# Edits to a minibinder for an N-acetyltransferase domain-containing protein

The target, an N-acetyltransferase domain-containing protein: MSFQIREATIDDIDALCSLTKELKGSSISYEDMNNRLQFVQMSPFDFLYVYEEEETIFGLLGFRIRENLEDVTRYGEISIISVDSTIRRKGIGQVLMDYAEQLAKTHNCIGTWLVSGTNRLEAHPFYKKLGYEVNGYRFVKYF

The starting minibinder: ELENYKKGYLFAEAKFEDGEVKSSIALLVVKKDGKWVASLVSEGIPKEIDSAKTLEDLKKKFEDEGYKVSVVPLKQ

Co-folded model of the target and the binder:
């Protein structure tokens, strides 16, 4: 088999670190990534998938089900999406986004959302082409 | 494997010769009434696209149409 989208496992940690480094510009340790993977594996609301071809991982997709108590609505959050820079513009990002939207639909989500920082303006046209709209600000406080 | 979980997702993709993705399909697969049913969820309603008695037969239907297929289980 030369194509697979599947849940990430402990054997994927090095690839996960590499793909998040391409996205974030900084490294996450093996131990920290393993802890993140264990958290996702234990959660019924968090999912982490890899896109694999010829036993090489070229992409990852993080997805989370978000319940909204006040409106009694559910959203799918795309918590991370990353595609290996050597194969970008080959449609893999679109495939992962389409999967995330189908995941959201099958979990009765009314939509999907993501946060793209103001320092990542180059990615915004991709999301707008897929029908995403900017409609708010994320406020962050560190401790 | 997926057959132990009763539902999952089927991914299918076809590529041009240069490796660009030509088309892709992401479907919900559910074991229902003794068979596997692949559905596209639209407006919250699953719409059956295809079905087969076994998951392998369902995958083969898409493979016969030129897709490479991956199936992922979803635990209950």
């Amino acid at each position: 088999m030369s194509f697979q989208i599947r849940e990430a496992t402990i054997d994927d940690i090095d690839a996960l670190c590499s793909l998040t480094k391409e996205l974030k510009g900084s490294s996450i340790s093996y131990e920290d990534m393993n802890n993140r993977l264990q958290f996702v594996q234990m959660s019924p609301f968090d999912f982490l998938y890899v896109y694999e071809e010829e036993e090489t991982i070229f992409g990852l997709l993080g997805f989370r089900i978000r319940e909204n108590l006040e409106d009694v609505t559910r959203y799918g959050e795309i918590s991370i999406i990353s595609v290996d820079s050597t194969i970008r513009r080959k449609g893999i990002g679109q495939v992962l986004m389409d999967y995330a939207e189908q995941l959201a639909k099958t979990h009765n989500c009314i939509g999907t959302w993501l946060v793209s920082g103001t320092n990542r303006l180059e990615a915004h046209p991709f999301y707008k082409k897929l029908g995403y709209e900017v409609n708010g600000y994320r406020f962050v406080k560190y401790f | 494997e997926l057959e132990n979980y009763k539902k999952g997702y089927l991914f299918a993709e076809a590529k041009f010769e240069d490796g660009e993705v030509k088309s892709s399909i992401a479907l919900l697969v559910v074991k229902k009434d003794g068979k596997w049913v692949a559905s596209l969820v639209s407006e919250g309603i699953p719409k059956e696209i295809d079905s087969a008695k076994t998951l392998e037969d369902l995958k083969k239907k898409f493979e016969d149409e030129g897709y490479k297929v991956s199936v992922v289980p979803l635990k209950q």

All structures and outcomes here were computed rather than measured, by predicting each complex and assessing its interface.

## Aspartate in place of Gly34, serine in place of Val72

The binder's Gly34 lay in a loop and Val72 in its fifth strand. Neither had assignable contacts, because the starting design could not be placed reliably on the target. The variant ranked worse and was dropped. Its placement was also uncertain, so no contacts explained the result.

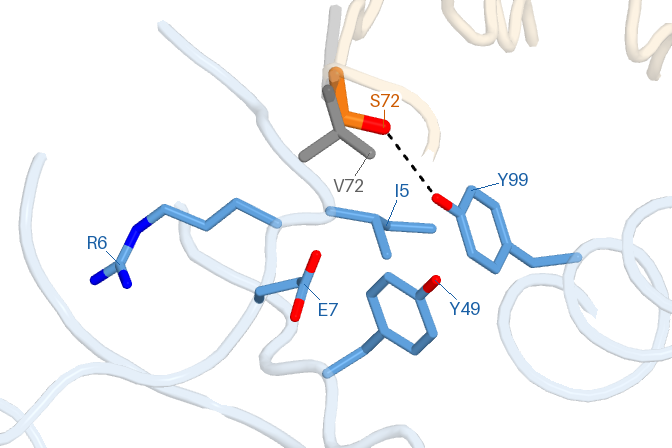
Serine in place of Val72 with target Ile5, Tyr49 and Tyr99; close-ups show the old side chain gray, the new one orange and target residues blue. Each close-up shows one of several predicted models, with close polar atoms joined by dashes; the text counts only contacts that most of the models share.

## Methionine in place of Val21, glutamine in place of Lys68

These edits replaced Val21 in the starting binder's second strand and Lys68 in its fifth, both without known partners. The calculation disfavored the pair, and the starting design was kept. Again, no dependable complex emerged to suggest why.

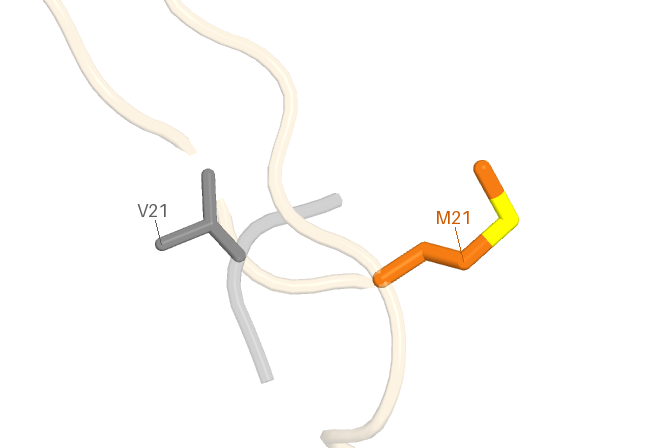
Methionine in place of Val21, with the old binder superimposed on the new placement and no target residue near enough to draw.

## Isoleucine in place of Leu10, alanine in place of Ser70

Leu10 belonged to the binder's first strand and Ser70 to its fifth, and neither had established contacts. This variant ranked far better and became the best design so far.

The binder now had a defined position. Ile10 packed against the target's helical Tyr99, Gln102, Leu103 and Thr106, and Ala70 against Phe3 and Gln4 in a target strand. Isoleucine's branched side chain suits strands, while alanine avoids burying a hydroxyl beside an aromatic ring. Either or both may have helped.

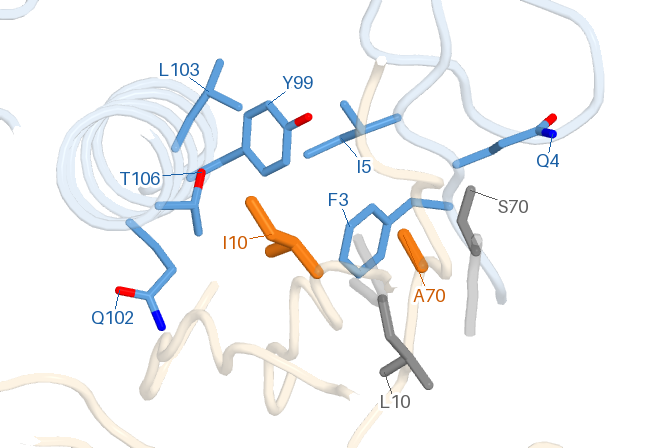
Isoleucine in place of Leu10 and alanine in place of Ser70, with target Phe3, Gln4, Tyr99, Gln102, Leu103 and Thr106.

## Histidine in place of Leu2, leucine in place of Phe16

The binder's Leu2, in a loop, grazed target Asn108, while Phe16, in the first strand, rested against target Met1 and Phe3. The ranking was essentially unchanged, and neither edit was kept.

His2 found no lasting partner, and Leu16 only brushed Met1. Binder Tyr5 lost target Thr106, while binder Lys75 gained a hydrogen bond to the backbone of target Val40. Gains may have offset losses, or the lost packing may have mattered little.

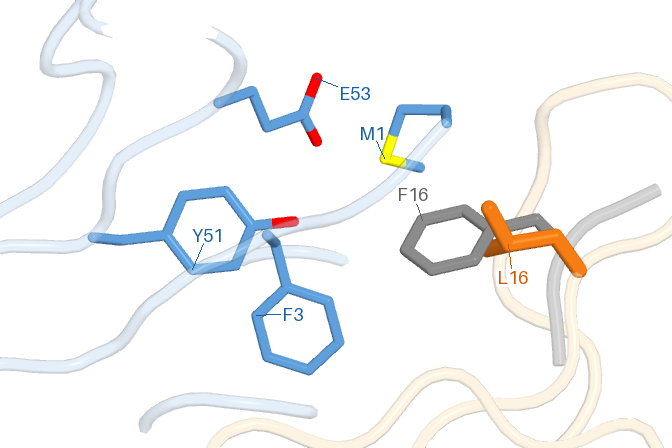
Leucine in place of Phe16, with target Met1, Phe3, Tyr51 and Glu53.

## Leucine in place of Ile10, tyrosine in place of Leu40

Binder Ile10 lay against target Tyr99, Gln102, Leu103 and Thr106, whereas Leu40, in the third strand, had no consistent contact. The variant was strongly disfavored and discarded.

The complex lost its defined arrangement. Since the unplaced starting design also carried Leu10, the shape of isoleucine probably mattered, although the tyrosine's effect could not be separated.

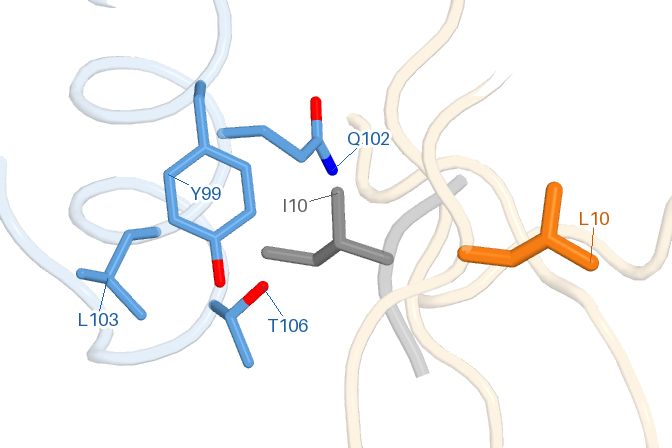
Leucine in place of Ile10, with target Tyr99, Gln102, Leu103 and Thr106.

## Phenylalanine in place of Ala12 and of Lys68

Ala12, in the binder's first strand, lightly touched target Phe3, Ile5 and Tyr99, and Lys68 packed against target Met1 and Phe3. With both phenylalanines, the design ranked far worse and was set aside.

No reliable placement remained. Hydrophobic rings might seem suited to these neighbors, but one or both were probably too bulky for the space available.

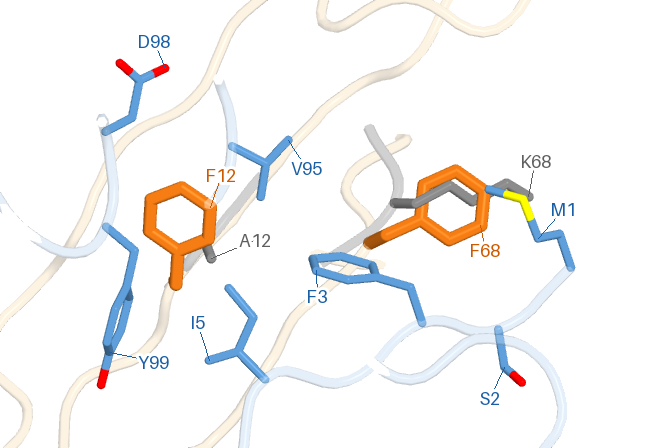
Phenylalanine in place of Ala12 and of Lys68, with target Met1, Phe3, Ile5 and Tyr99.

## Leucine in place of Ile25, glutamine in place of Leu74

The binder's Ile25, in the second strand, just reached target Asp98, and Leu74, in a loop, sat against target Thr106. The calculation strongly disfavored these edits, so neither was retained.

The binder's position again became uncertain. Glutamine may have spoiled a nonpolar contact, or losing isoleucine may have unsettled the strand.

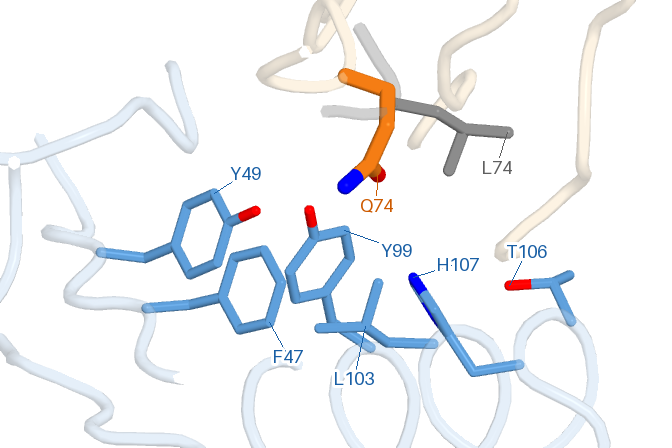
Glutamine in place of Leu74, with target Tyr99, Leu103, Thr106 and His107.

## Leucine in place of Glu13, asparagine in place of Asp50

Neither Glu13, in the binder's first strand, nor Asp50, in its fourth, touched the target consistently. This variant ranked better, and both edits were carried forward.

The new residues also stayed off the interface. Elsewhere, binder Gly19 gained a backbone-to-backbone hydrogen bond with target Lys90, and binder Lys68 traded its packing against target Met1 for a hydrogen bond to that residue's backbone. Any benefit was presumably indirect, perhaps from removing negative charges near an acidic target or from steadying the binder's sheet.

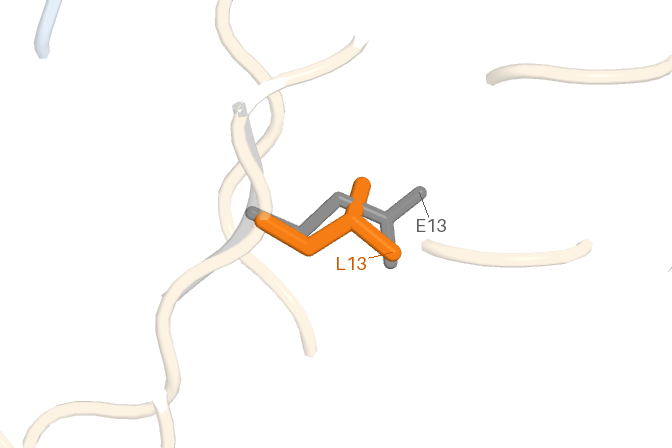
Leucine in place of Glu13, with no target residue near enough to draw.

## Valine in place of Ile10 and of Ala26

In the best design so far, Ile10 contacted target Tyr99, Gln102 and Leu103, and Ala26, in the second strand, contacted Gln102. The double valine variant ranked far worse and was not kept.

Val10 retained only Tyr99, while Val26 met target Asp98, Tyr99 and Gln102. Shortening position 10 probably left a gap, and enlarging position 26 may have crowded the helix.

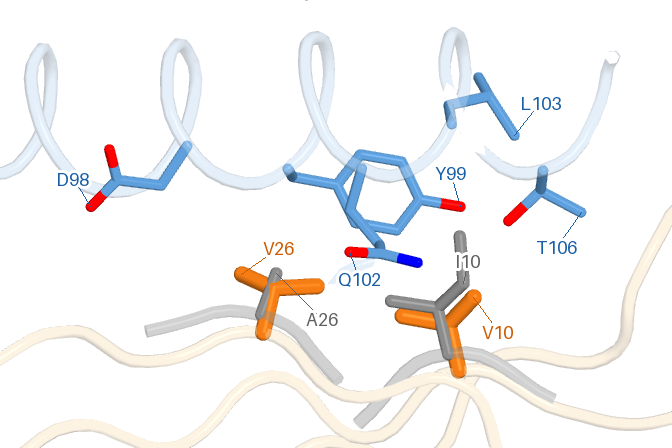
Valine in place of Ile10 and of Ala26, with target Asp98, Tyr99, Gln102 and Leu103.

## Leucine in place of Ala14, tyrosine in place of Ala26

Binder Ala14, in the first strand, rested on target Phe3, and Ala26 on target Gln102. Enlarging both was heavily disfavored, and the alanines stayed.

Leu14 reached target Val95 as well as Phe3. Tyr26 hydrogen-bonded to the Val95 backbone and packed against Asp98, Tyr99 and Gln102. However, binder Val41 lost its hydrogen bond and packing with target Lys105, and binder Val72 lost target Tyr99. The added bulk seemed to wedge the surfaces apart.

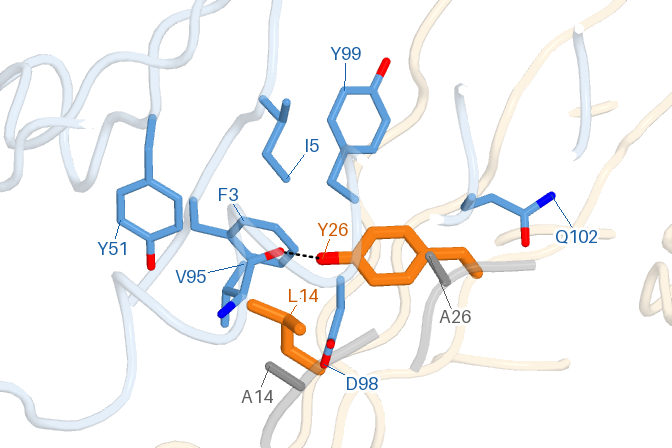
Leucine in place of Ala14 and tyrosine in place of Ala26, with target Phe3, Val95, Asp98, Tyr99 and Gln102.

## Glycine in place of Ser24, tryptophan in place of Ala70

Ser24, in the binder's second strand, hydrogen-bonded to target Asp98, while Ala70 fitted against target Phe3, Gln4 and Ile5. The variant ranked far worse and was dropped.

It could not be positioned with confidence. Glycine removed the bonding hydroxyl and tryptophan probably overfilled a tight site, either of which could account for the result.

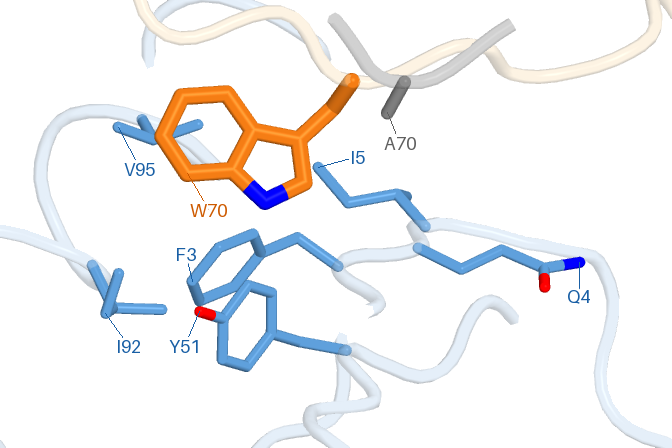
Tryptophan in place of Ala70, with target Phe3, Gln4 and Ile5.

## Valine in place of Gly8, tyrosine in place of Leu40

The binder's Gly8, in a loop, and Leu40 both lacked persistent target contacts. The calculation favored this variant, making it the best design so far.

Val8 brushed target Thr106, Tyr40 grazed target Lys105, and binder Leu74 gained packing against target Leu103. These light contacts may have helped seat the interface's edge. Tyrosine was evidently tolerated here, which pointed further to Leu10 as the cause of the earlier drop with Tyr40.

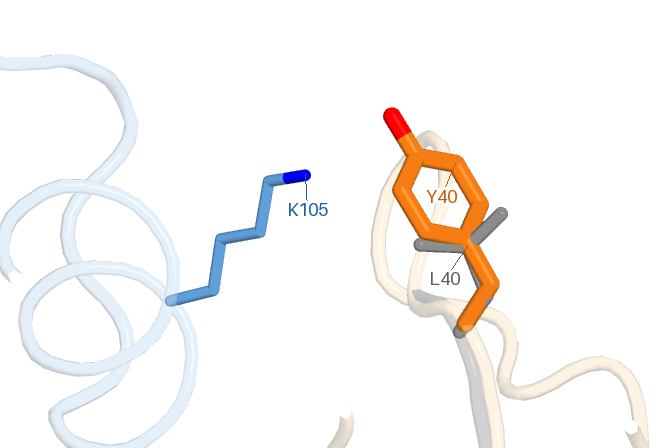
Tyrosine in place of Leu40, with target Lys105.

## Asparagine in place of Glu43, glutamate in place of Lys47

Glu43, in a binder loop, and Lys47, in the fourth strand, had no regular target partners. The calculation showed no real preference, and the edits were not adopted. Asn43 and Glu47 likewise made no lasting contact, consistent with polar exchanges away from the interface mattering little here.

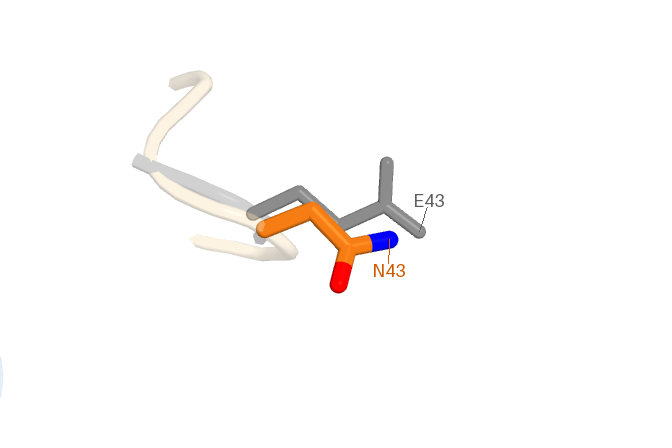
Asparagine in place of Glu43, with no target residue near enough to draw.

## Asparagine in place of Ser24 and of Leu74

Binder Ser24 packed against target Gln94 and hydrogen-bonded to Asp98, while Leu74 covered target Leu103 and Thr106. The resulting design ranked far worse and was discarded.

Asn24 hydrogen-bonded to Gln94 and Asp98 and packed against Gln94 and Val95. Binder Ile10 also gained target Thr106, and Ala26 gained Asp98. Asn74, however, lost Leu103 and only skimmed target Thr106 and His107. As with glutamine at position 74, lost hydrophobic packing was a plausible cause, though neither edit was isolated.

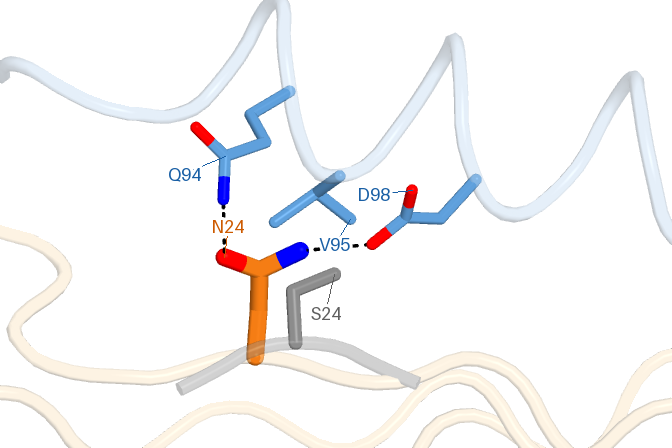
Asparagine in place of Ser24, with target Gln94, Val95 and Asp98.

## Histidine in place of Phe16, glutamate in place of Ala70

Binder Phe16 now lay against target Met1, Phe3, Arg89 and Ile92, and Ala70 against target Phe3 and Gln4. This pair was strongly disfavored and left behind.

The prediction no longer settled on a complex. Because leucine had been tolerated at position 16, a large, charged glutamate beside Phe3 seemed the likelier cause, though the more polar histidine may have contributed.

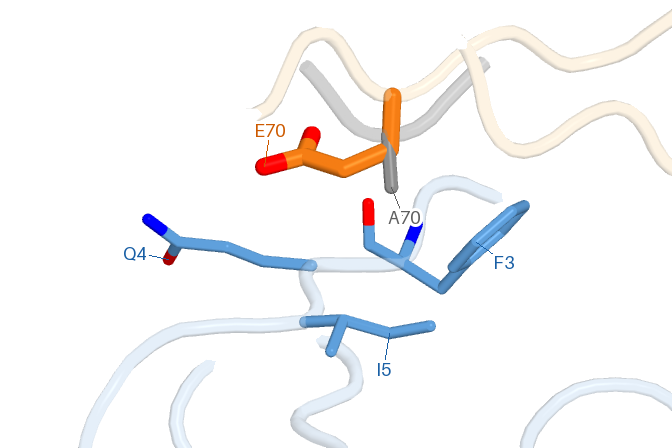
Glutamate in place of Ala70, with target Phe3, Gln4 and Ile5.

## Tryptophan in place of Tyr40, glycine in place of Ala70

The binder's Tyr40 made glancing contact with target Lys105, and Ala70 packed against target Phe3 and Gln4. The variant ranked worse, so both original residues remained.

Trp40 touched Lys105 just as lightly, whereas Gly70 lost Gln4 and scarcely reached Phe3. Alanine's methyl group probably supplied useful packing, and glycine may also have loosened the strand.

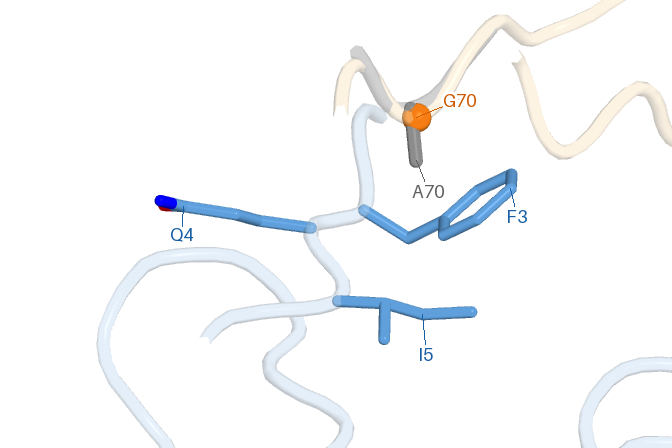
Glycine in place of Ala70, with target Phe3, Gln4 and Ile5.

## Isoleucine in place of Ala12, aspartate in place of Lys68

Binder Ala12 lightly touched target Phe3 and Ile5. Lys68 packed against target Met1 and Phe3 and hydrogen-bonded to the Met1 backbone. The calculation disfavored the variant, and it was not kept.

Ile12 packed against target Phe3, Ile5 and Tyr99, and Asp68 preserved the lysine's contacts. The contacts therefore did not explain the decline, although crowding or the reversed charge might have.

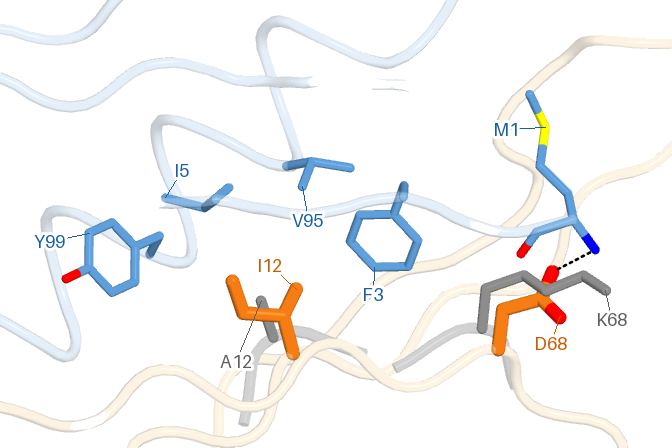
Isoleucine in place of Ala12 and aspartate in place of Lys68, with target Met1, Phe3, Ile5 and Tyr99.

## The best design and what the target favored

The overall best design carried Val8, Ile10, Leu13, Tyr40, Asn50 and Ala70. It ranked far better than the start and had a confidently predicted interface.

Its sequence: ELENYKKVYIFALAKFEDGEVKSSIALLVVKKDGKWVASYVSEGIPKEINSAKTLEDLKKKFEDEGYKVAVVPLKQ

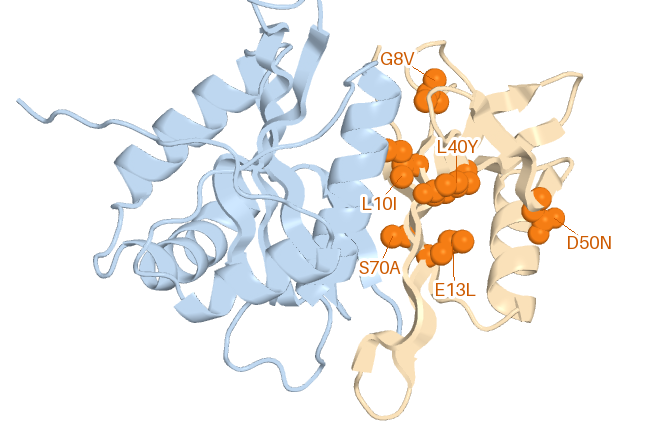
The whole final complex, with the target pale blue, the binder pale orange and side chains differing from the start as orange spheres.

The predictions favored a closely fitting, largely nonpolar sheet spanning the target's N-terminal strand and its helix around Tyr99. Along the helix, they favored isoleucine at binder position 10, against Tyr99, Gln102 and Leu103, and a hydrophobic leucine at 74, against Leu103 and Thr106. Binder Val72 bridged target Ile5, Tyr49 and Tyr99. Beside target Phe3, alanine was preferred at position 70, with Phe16 and Lys68 nearby, although leucine at 16 was tolerated. Small side chains also fared best at positions 12, 14 and 26.

Modelled hydrogen bonds framed this packing: the backbones of binder Gly19 and Val21 with that of target Lys90, Ser24 with target Asp98, the Val41 backbone with target Lys105, and Lys68 with the target Met1 backbone.

Because edits came in pairs, individual preferences remained inferences. The calculations argued against added bulk at the central alanines, leucine or valine at 10, polar residues at 74, and glycine, large or charged residues at 70. Extra local contacts did not ensure a better ranking, and the predictions favored preserving the fit of the whole sheet.